Scientist: The target is a CsbD family protein, possibly one domain of it: MNWDKIEGNWKQMKGDVKTRWGKLTDDQLDVIDGKREKLAGQLQESYGIGREEAEQQIKEFEDSSR

The starting antibody Fv, numbered sequentially along its heavy (H:) and light (L:) chains, is: VH: EVQLVESGGGLVKPGGSLRLSCAASGFTFSDFIMNWVRQAPGKGLEWVGRINKKRFGAPTDYAAPVKGRFTISRDDSKNTLYLQMNSLKSEDTAVYYCTTGDFSDDEGYGKDYWGQGTLVTVSS VL: QSVLTQPPSVSGAPGQRVTISCTGSSSNIGRGLFVYWYQQLPGTAPKLIIYGNNKRPSGVPDRFSASKSGPSASLAITGLQAEDEADYYCQSLDLGLGGVWVFGTGTKVTVL

Co-folded model of the target and the binder:
């Protein structure tokens, strides 16, 4: 699934996002609102990782989503 | 020049407490997530825990063996990271390092900063 | 706590190639998370030599290289030199444990 489809289905996808990144809260997911850039920024902060690593994790999530 | 300097290590009996400090200089300390990593003599590296930035409430995460006994805190006004160690066990004997881990800019250049370490010995 | 598995030691003559394996699980390396490699010279703090699976920080010679496949990673040192004698650790984030760091068991490289 590409990110445009994930963003368009964000309400349904939030559960999968929380399963993959258990540190993300419901409030943080609402702020993210399906925006890839906001998810990347939140992963950097919540997991103490760089931008390139956050983007790679998002790509893995995108590629593994139906 | 970036420096991280640990202090506060020493000899302590099982069940005792010790507080380590990590003094930071040469970078904007408040912009960093900080980690503690330990190494028992002759053994490998073991992650102890992490403290996030103050602007997010400085949340902490801990390795399972130290949860409930160790507390990481930070004082950004003093550029100092702390590790409070309670209920110490002999298996906590190690050199303790503070580190940023991999710090990279948006282009991903990779750079880490480590202190020299401070030895904690837990022995009867 | 989770650990990444490495051989305890490897050795090679000067100029030779050695490899160090690092085997993880589906919650760390096997989930596609980045692998980092550290060199620790005797009596010193660790130093990052590989980040982002296969990238070298500035100042690290190109005779150090790394790769990742599935739950496993590998560090290679070619043109082995006496100063490469050190302990080497892989490291990854582990999402199954709430985003903790997990280190490899460590490998001592001996130059014969």
């Amino acid at each position: 699934m590409n990110w445009d489809k994930i963003e368009g289905n964000w309400k349904q996808m939030k559960g999968d996002v929380k399963t993959r990144w258990g540190k993300l809260t419901d409030d943080q997911l609402d702020v993210i609102d399906g925006k890839r850039e906001k998810l990347a920024g939140q992963l950097q902060e919540s997991y103490g990782i760089g931008r390139e690593e956050a983007e790679q994790q998002i790509k893995e999530f995108e590629d593994s989503s139906r | 020049e970036v420096q991280l300097v640990e202090s506060g290590g020493g000899l302590v009996k099982p069940g005792g407490s010790l507080r380590l400090s990590c003094a930071a200089s040469g970078f904007t300390f408040s912009d960093f997530i900080m980690n503690w990593v330990r190494q028992a003599p002759g053994k490998g590296l073991e992650w102890v825990g992490r403290i996030n930035k103050k602007r997010f409430g400085a949340p902490t995460d801990y390795a399972a063996p130290v949860k409930g006994r160790f507390t990481i805190s930070r004082d950004d006004s003093k550029n100092t990271l702390y590790l409070q160690m309670n209920s110490l066990k002999s298996e906590d004997t190690a050199v303790y390092y503070c580190t940023t881990g991999d710090f990279s800019d948006d282009e991903g250049y990779g750079k880490d900063y480590w202190g020299q370490g401070t030895l904690v010995t837990v022995s009867s | 706590q989770s650990v990444l598995t490495q051989p305890p030691s490897v050795s090679g003559a000067p100029g030779q190639r050695v490899t160090i394996s690092c085997t993880g699980s589906s919650s760390n390396i096997g989930r596609g998370l980045f692998v980092y490699w550290y060199q620790q010279l005797p009596g010193t703090a660790p130093k990052l030599i590989i980040y982002g699976n296969n990238k070298r920080p500035s100042g690290v010679p190109d005779r150090f290289s790394a790769s990742k496949s599935g739950p496993s990673a590998s560090l290679a040192i070619t043109g082995l030199q006496a100063e490469d004698e050190a302990d080497y650790y892989c490291q990854s984030l582990d999402l199954g444990l709430g985003g903790v760091w997990v280190f490899g068991t460590g490998t001592k490289v001996t130059v014969l």

Colleague: All structures and binding effects here are computed rather than measured.

Scientist: Relative to the starting baseline, is L:Phe34Glu a tighter or a looser binder?

Colleague: Much looser, by prediction. In CDR-L1, L:Phe34 rests against the target's Glu52, Glu53 and Gln56. With glutamate there, the complex has no reliable modelled arrangement. The edit removes a broad ring and puts a negative charge beside two acidic residues, and either could hurt.

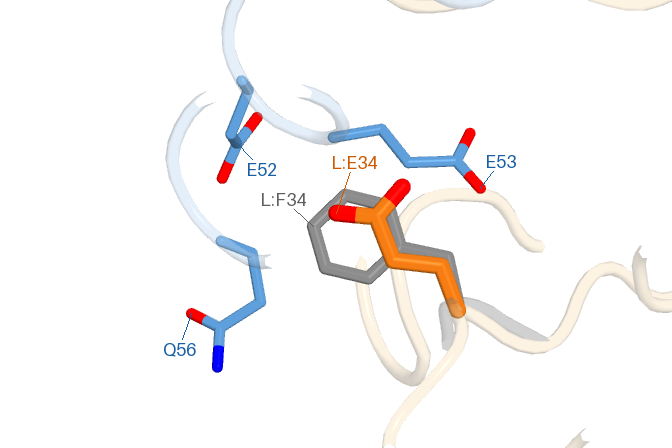
L:Phe34Glu overlaid on the baseline pose near target Glu52, Glu53 and Gln56, with the old side chain gray, the new one orange and target residues blue. The close-ups each come from a single predicted structure, whose polar contacts are dashed; the text counts only contacts that most of the models share.

Scientist: How would you characterise the outcome of H:Gly108Arg?

Colleague: Predicted binding is essentially unchanged. H:Gly108, in CDR-H3, only grazes the target's Glu52. Arginine could in principle pair with that acid, but it forms no lasting contact.

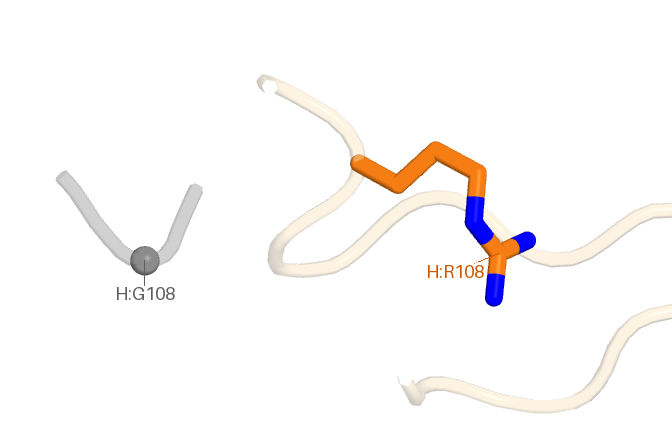
H:Gly108Arg, with no target residue close enough to draw.

Scientist: Is the effect of L:Leu95Ala on affinity positive, negative or null?

Colleague: Strongly negative in the prediction. L:Leu95, in CDR-L3, lies against the target's Trp21 and Tyr47, and the alanine design has no dependable placement. A methyl group is probably too short to cover those aromatic side chains.

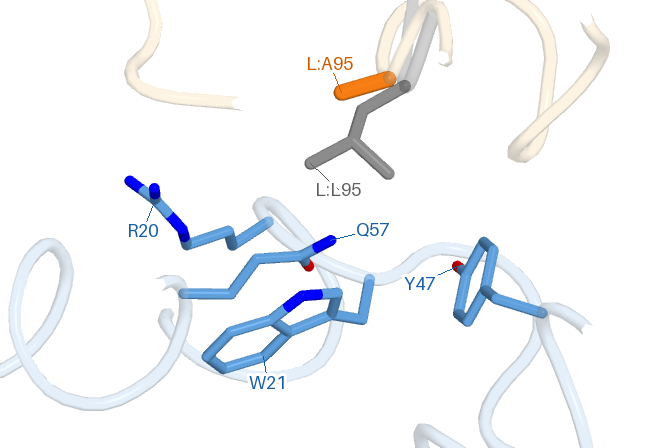
L:Leu95Ala overlaid on the baseline pose near target Arg20, Trp21, Tyr47 and Gln57.

Scientist: Does L:Leu33Ser bind more tightly or more loosely?

Colleague: Much more tightly, as modelled, so this design becomes the baseline. L:Leu33, in CDR-L1, simply leans on the target's Gln57, whereas serine hydrogen-bonds to it. L:Leu95 also gains contact with Gln57. A small hydroxyl side chain seems to suit the polar amide, and may leave room for the neighbouring loop to settle in.

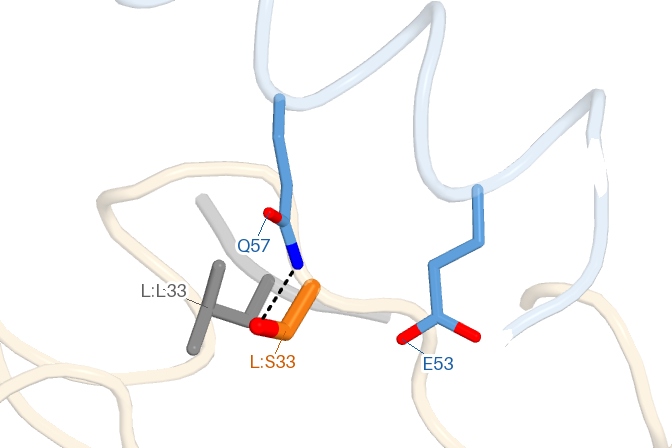
L:Leu33Ser with target Glu53 and Gln57.

Scientist: With that serine in place, what is the outcome of L:Tyr36Glu?

Colleague: Predicted binding is severely impaired. L:Tyr36, in CDR-L1, hydrogen-bonds to the target's Glu53, and after the edit the partners cannot be placed together with confidence. Glutamate is shorter, normally cannot donate that bond, and would be expected to repel Glu53.

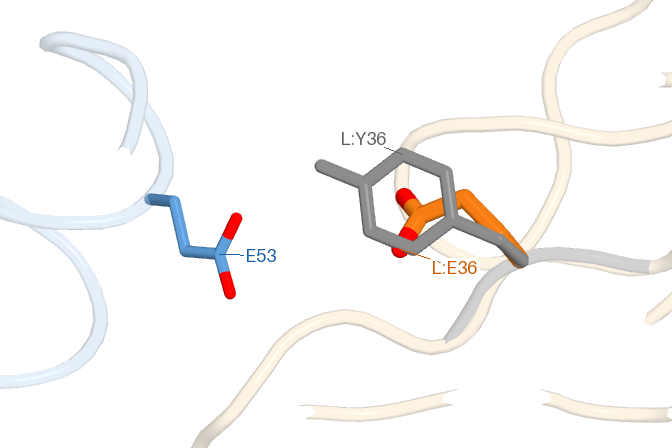
L:Tyr36Glu overlaid on the baseline pose near target Glu53.

Scientist: What effect does L:Leu95Arg have on affinity?

Colleague: A large negative one, by prediction. The leucine now touches the target's Trp21, Tyr47 and Gln57, while arginine leaves the binding geometry uncertain. Length alone evidently does not replace leucine. A charged group probably fits poorly in this largely aromatic patch, especially with the target's Arg20 nearby.

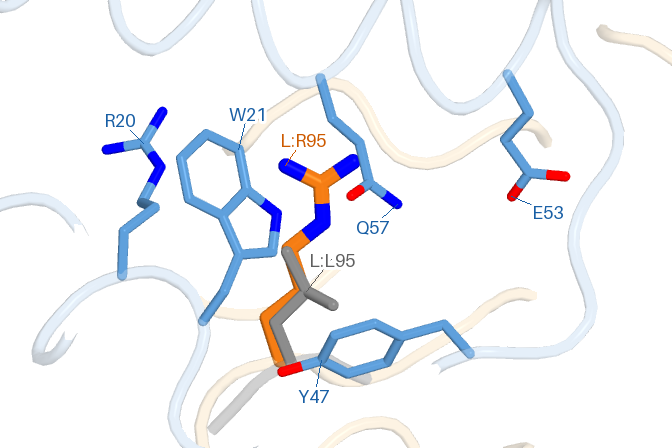
L:Leu95Arg overlaid on the baseline pose near target Arg20, Trp21, Tyr47, Glu53 and Gln57.

Scientist: Is H:Asp102Val tighter or looser than the baseline?

Colleague: Neither; its predicted affinity is about the same. At this CDR-H3 position, neither aspartate nor valine keeps a contact with the target, so removing the charge seems to matter little.

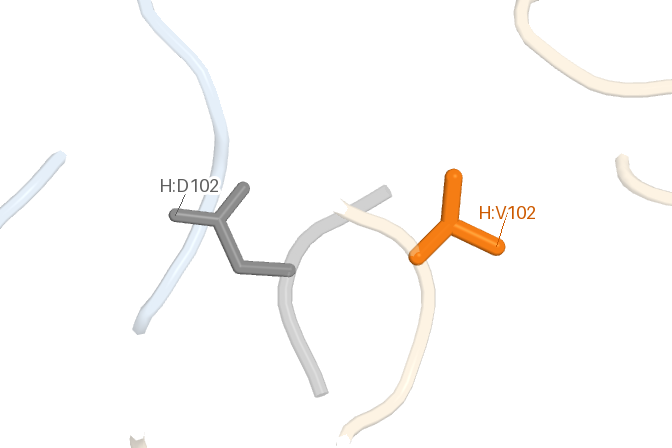
H:Asp102Val, with no target residue within drawing range.

Scientist: How does binding fare with L:Phe34Arg?

Colleague: It is greatly impaired in the prediction. The baseline phenylalanine lies against the target's Glu52, Glu53 and Gln56, and its backbone hydrogen-bonds to Glu53. Arginine looks complementary to those acids, yet yields no trustworthy arrangement. Since both charges fare badly, I infer that the ring's shape and packing matter more than charge matching.

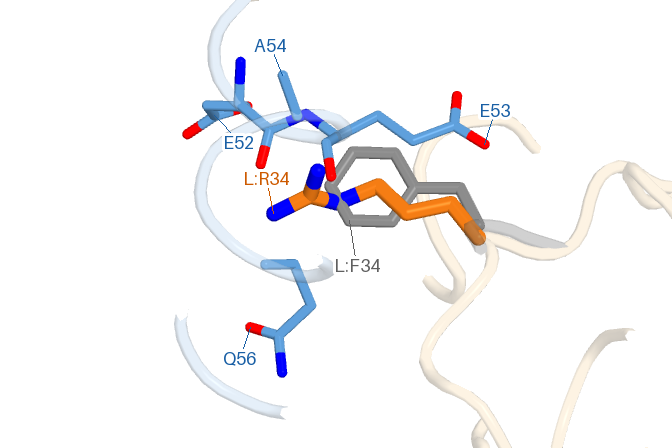
L:Phe34Arg overlaid on the baseline pose near target Glu52, Glu53, Ala54 and Gln56.

Scientist: Is the effect of H:Asp102Leu positive, negative or null?

Colleague: Effectively null, as computed. Like aspartate and valine, leucine finds no steady partner on the target. Extra hydrophobic surface presumably offers little when there is nothing to bury it against.

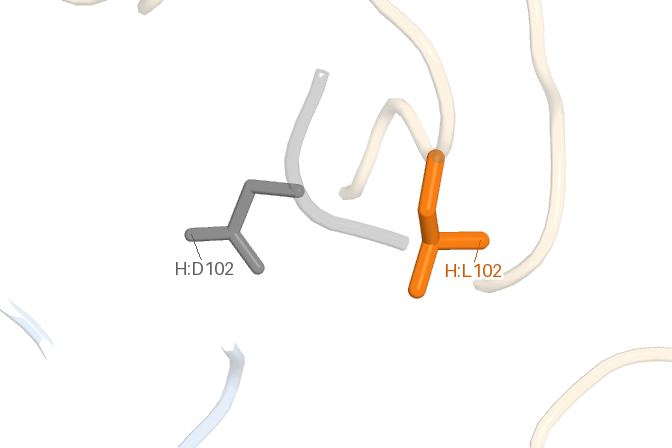
H:Asp102Leu, with no target residue near enough to show.

Scientist: Does L:Leu95Ile tighten or loosen binding?

Colleague: Neither; predicted affinity roughly matches the baseline, so leucine stays. Isoleucine keeps the contacts with the target's Trp21, Tyr47 and Gln57. Taken with alanine and arginine, this suggests the site needs a nonpolar side chain of about this size but tolerates different branching.

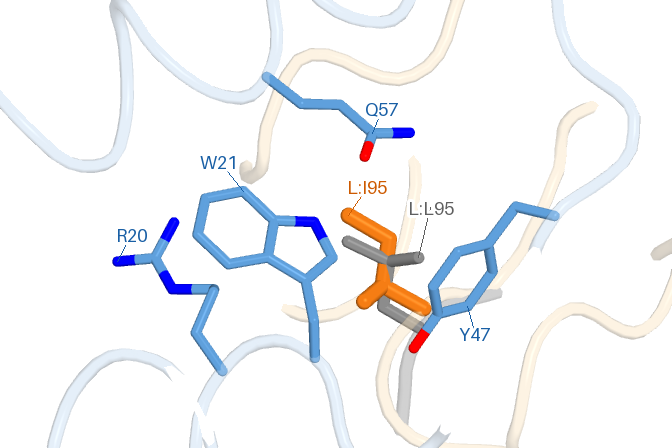
L:Leu95Ile with target Arg20, Trp21, Tyr47 and Gln57.

Scientist: How would you characterise H:Asn52Gly?

Colleague: Predicted binding is impaired. H:Asn52, in CDR-H2, hydrogen-bonds to the backbone of the target's Glu45, while glycine holds no stable contact. Losing that amide anchor is the likely cost, and glycine may also make the loop more flexible.

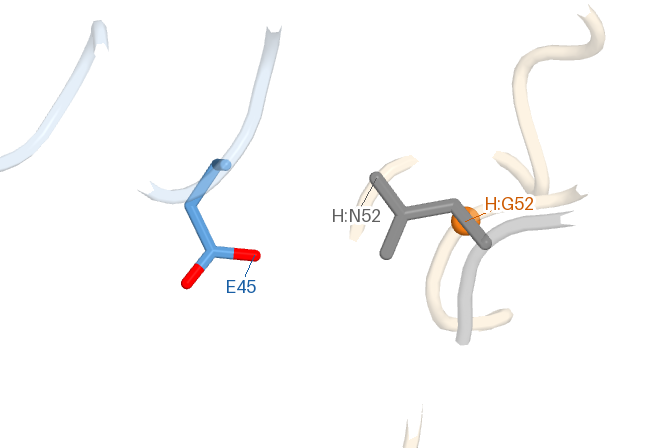
H:Asn52Gly with target Glu45.

Scientist: What does L:Gly30Asp do to affinity?

Colleague: The predicted effect is about null, and glycine stays. Both residues at this CDR-L1 position only brush the target's Glu60. The contact is probably too marginal for the added negative charge to count.

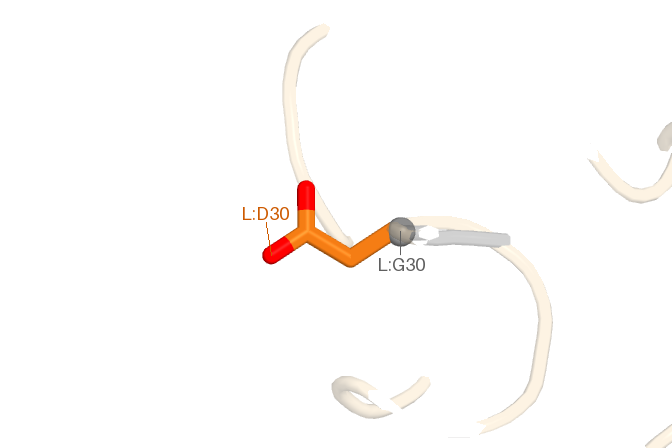
L:Gly30Asp, with no target residue close enough to draw.

Scientist: Is L:Arg31Ala a tighter or a looser binder?

Colleague: Much tighter, by prediction, and it joins L:Leu33Ser in the baseline. L:Arg31, in CDR-L1, presses against the target's Arg20, bringing two positive charges together. Alanine makes only light contact with the target's Arg20, Gln56, Gln57 and Glu60, and L:Leu95 now rests against Arg20. The likely benefit is relief from repulsion and crowding.

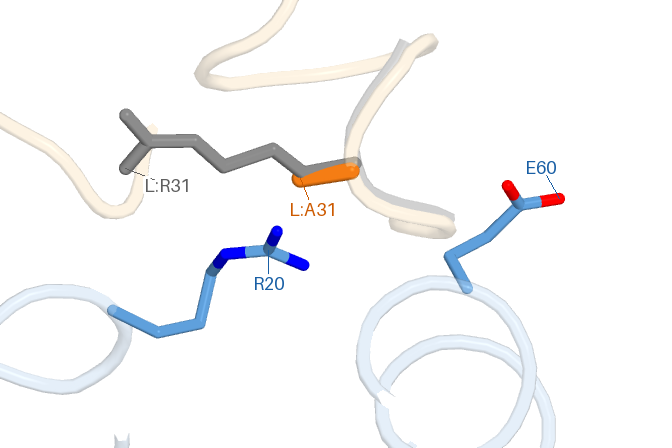
L:Arg31Ala with target Arg20 and Glu60.

Scientist: Against that baseline, what is the outcome of L:Phe34Asp?

Colleague: Heavily impaired binding is predicted, and the variant's position on the target cannot be trusted. Aspartate is too short to reproduce the ring's coverage of the target's Glu52, Glu53 and Gln56, and brings another acid close to them. As with glutamate and arginine, loss of the ring is the plausible common cause.

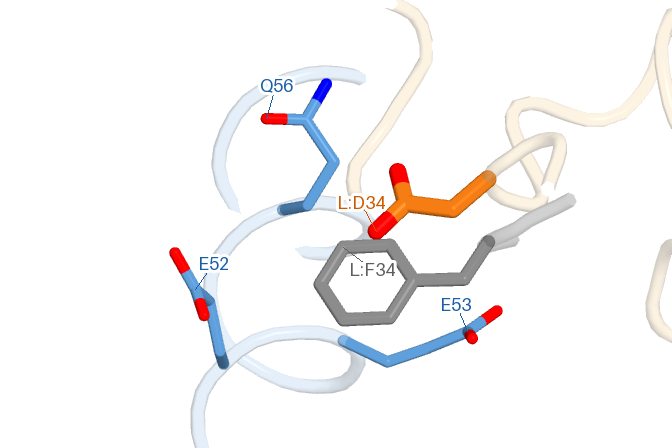
L:Phe34Asp with target Glu52, Glu53 and Gln56.

Scientist: Is the effect of L:Ala31Phe positive, negative or null?

Colleague: Strongly negative, as modelled. Where alanine just skims the surface, phenylalanine sits against the target's Arg20, Trp21, Gln57 and Phe61. However, L:Gly32 loses its backbone hydrogen bond to the target's Gln56, and L:Leu95 loses its contact with Arg20. The ring seems to win its own contacts at its neighbours' expense. With both arginine and phenylalanine trailing alanine, small size looks important here.

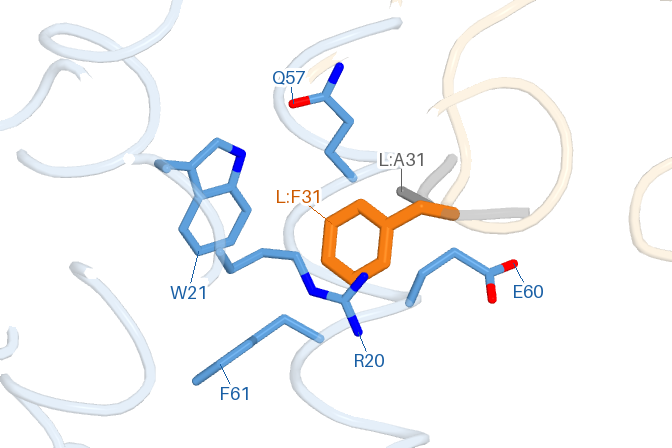
L:Ala31Phe with target Arg20, Trp21, Gln57, Glu60 and Phe61.

Scientist: Is L:Gly30Ile tighter or looser than the baseline?

Colleague: Far looser, in the prediction. Glycine's faint contact with the target's Glu60 disappears, isoleucine makes no steady one in return, and the backbone bond from L:Gly32 to the target's Gln56 is lost. Aspartate is tolerated in the earlier baseline, so glycine may not be essential. Isoleucine's bulky branch next to the backbone may distort the loop.

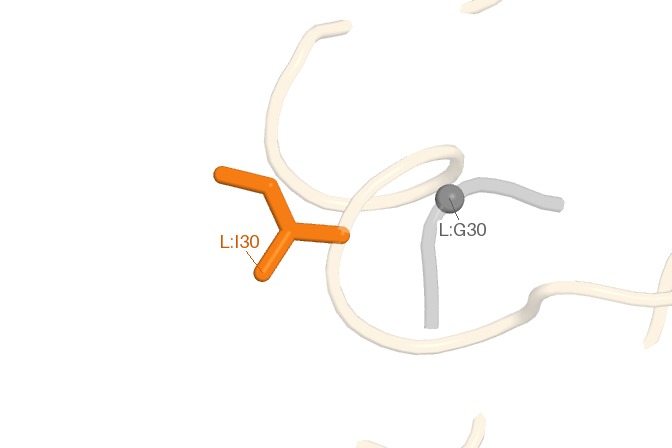
L:Gly30Ile, with no target residue within drawing range.

Scientist: Which design comes out best overall?

Colleague: The one carrying L:Arg31Ala/L:Leu33Ser. It is predicted to bind far better than the start, with a confidently modelled interface.

Its sequence is: VH: EVQLVESGGGLVKPGGSLRLSCAASGFTFSDFIMNWVRQAPGKGLEWVGRINKKRFGAPTDYAAPVKGRFTISRDDSKNTLYLQMNSLKSEDTAVYYCTTGDFSDDEGYGKDYWGQGTLVTVSS VL: QSVLTQPPSVSGAPGQRVTISCTGSSSNIGAGSFVYWYQQLPGTAPKLIIYGNNKRPSGVPDRFSASKSGPSASLAITGLQAEDEADYYCQSLDLGLGGVWVFGTGTKVTVL

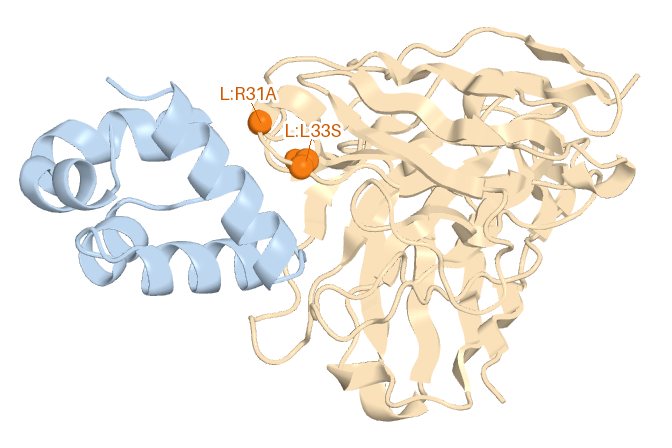
The whole final complex, with the target pale blue, the binder pale orange and the side chains changed by L:Arg31Ala/L:Leu33Ser as orange spheres.

Scientist: So what does this target want from a binder?

Colleague: The predictions favor a light chain fitted closely to two patches. On the target's helical stretch from Glu52 to Gln57, they favor an aromatic ring at L:Phe34, a hydrogen-bond donor for Glu53 at L:Tyr36 and a small polar residue for Gln57 at L:Ser33. On the patch around the target's Trp21 and Tyr47, they favor leucine or isoleucine at L:95. A small, neutral L:Ala31 appears to let L:Leu95 reach the target's Arg20 while leaving L:Gly32 bonded to Gln56.

On the heavy chain, they favor keeping the H:Asn52 amide against the backbone of the target's Glu45. Other modelled contacts go untested by edits: H:Ile33 with the target's Gly48, H:Phe56 with Glu45 and L:Leu93 with Tyr47, plus salt bridges from H:Asp61 to Lys23 and from L:Lys55 to Glu52. The edits at H:102 and H:108 offer no predicted gain.

The predictions argue against either charge at L:34, an acid at L:36, and a very short or positively charged side chain at L:95. They also disfavor arginine or a large ring at L:31 and isoleucine at L:30, where added bulk appears to disturb the contacts of neighbouring residues.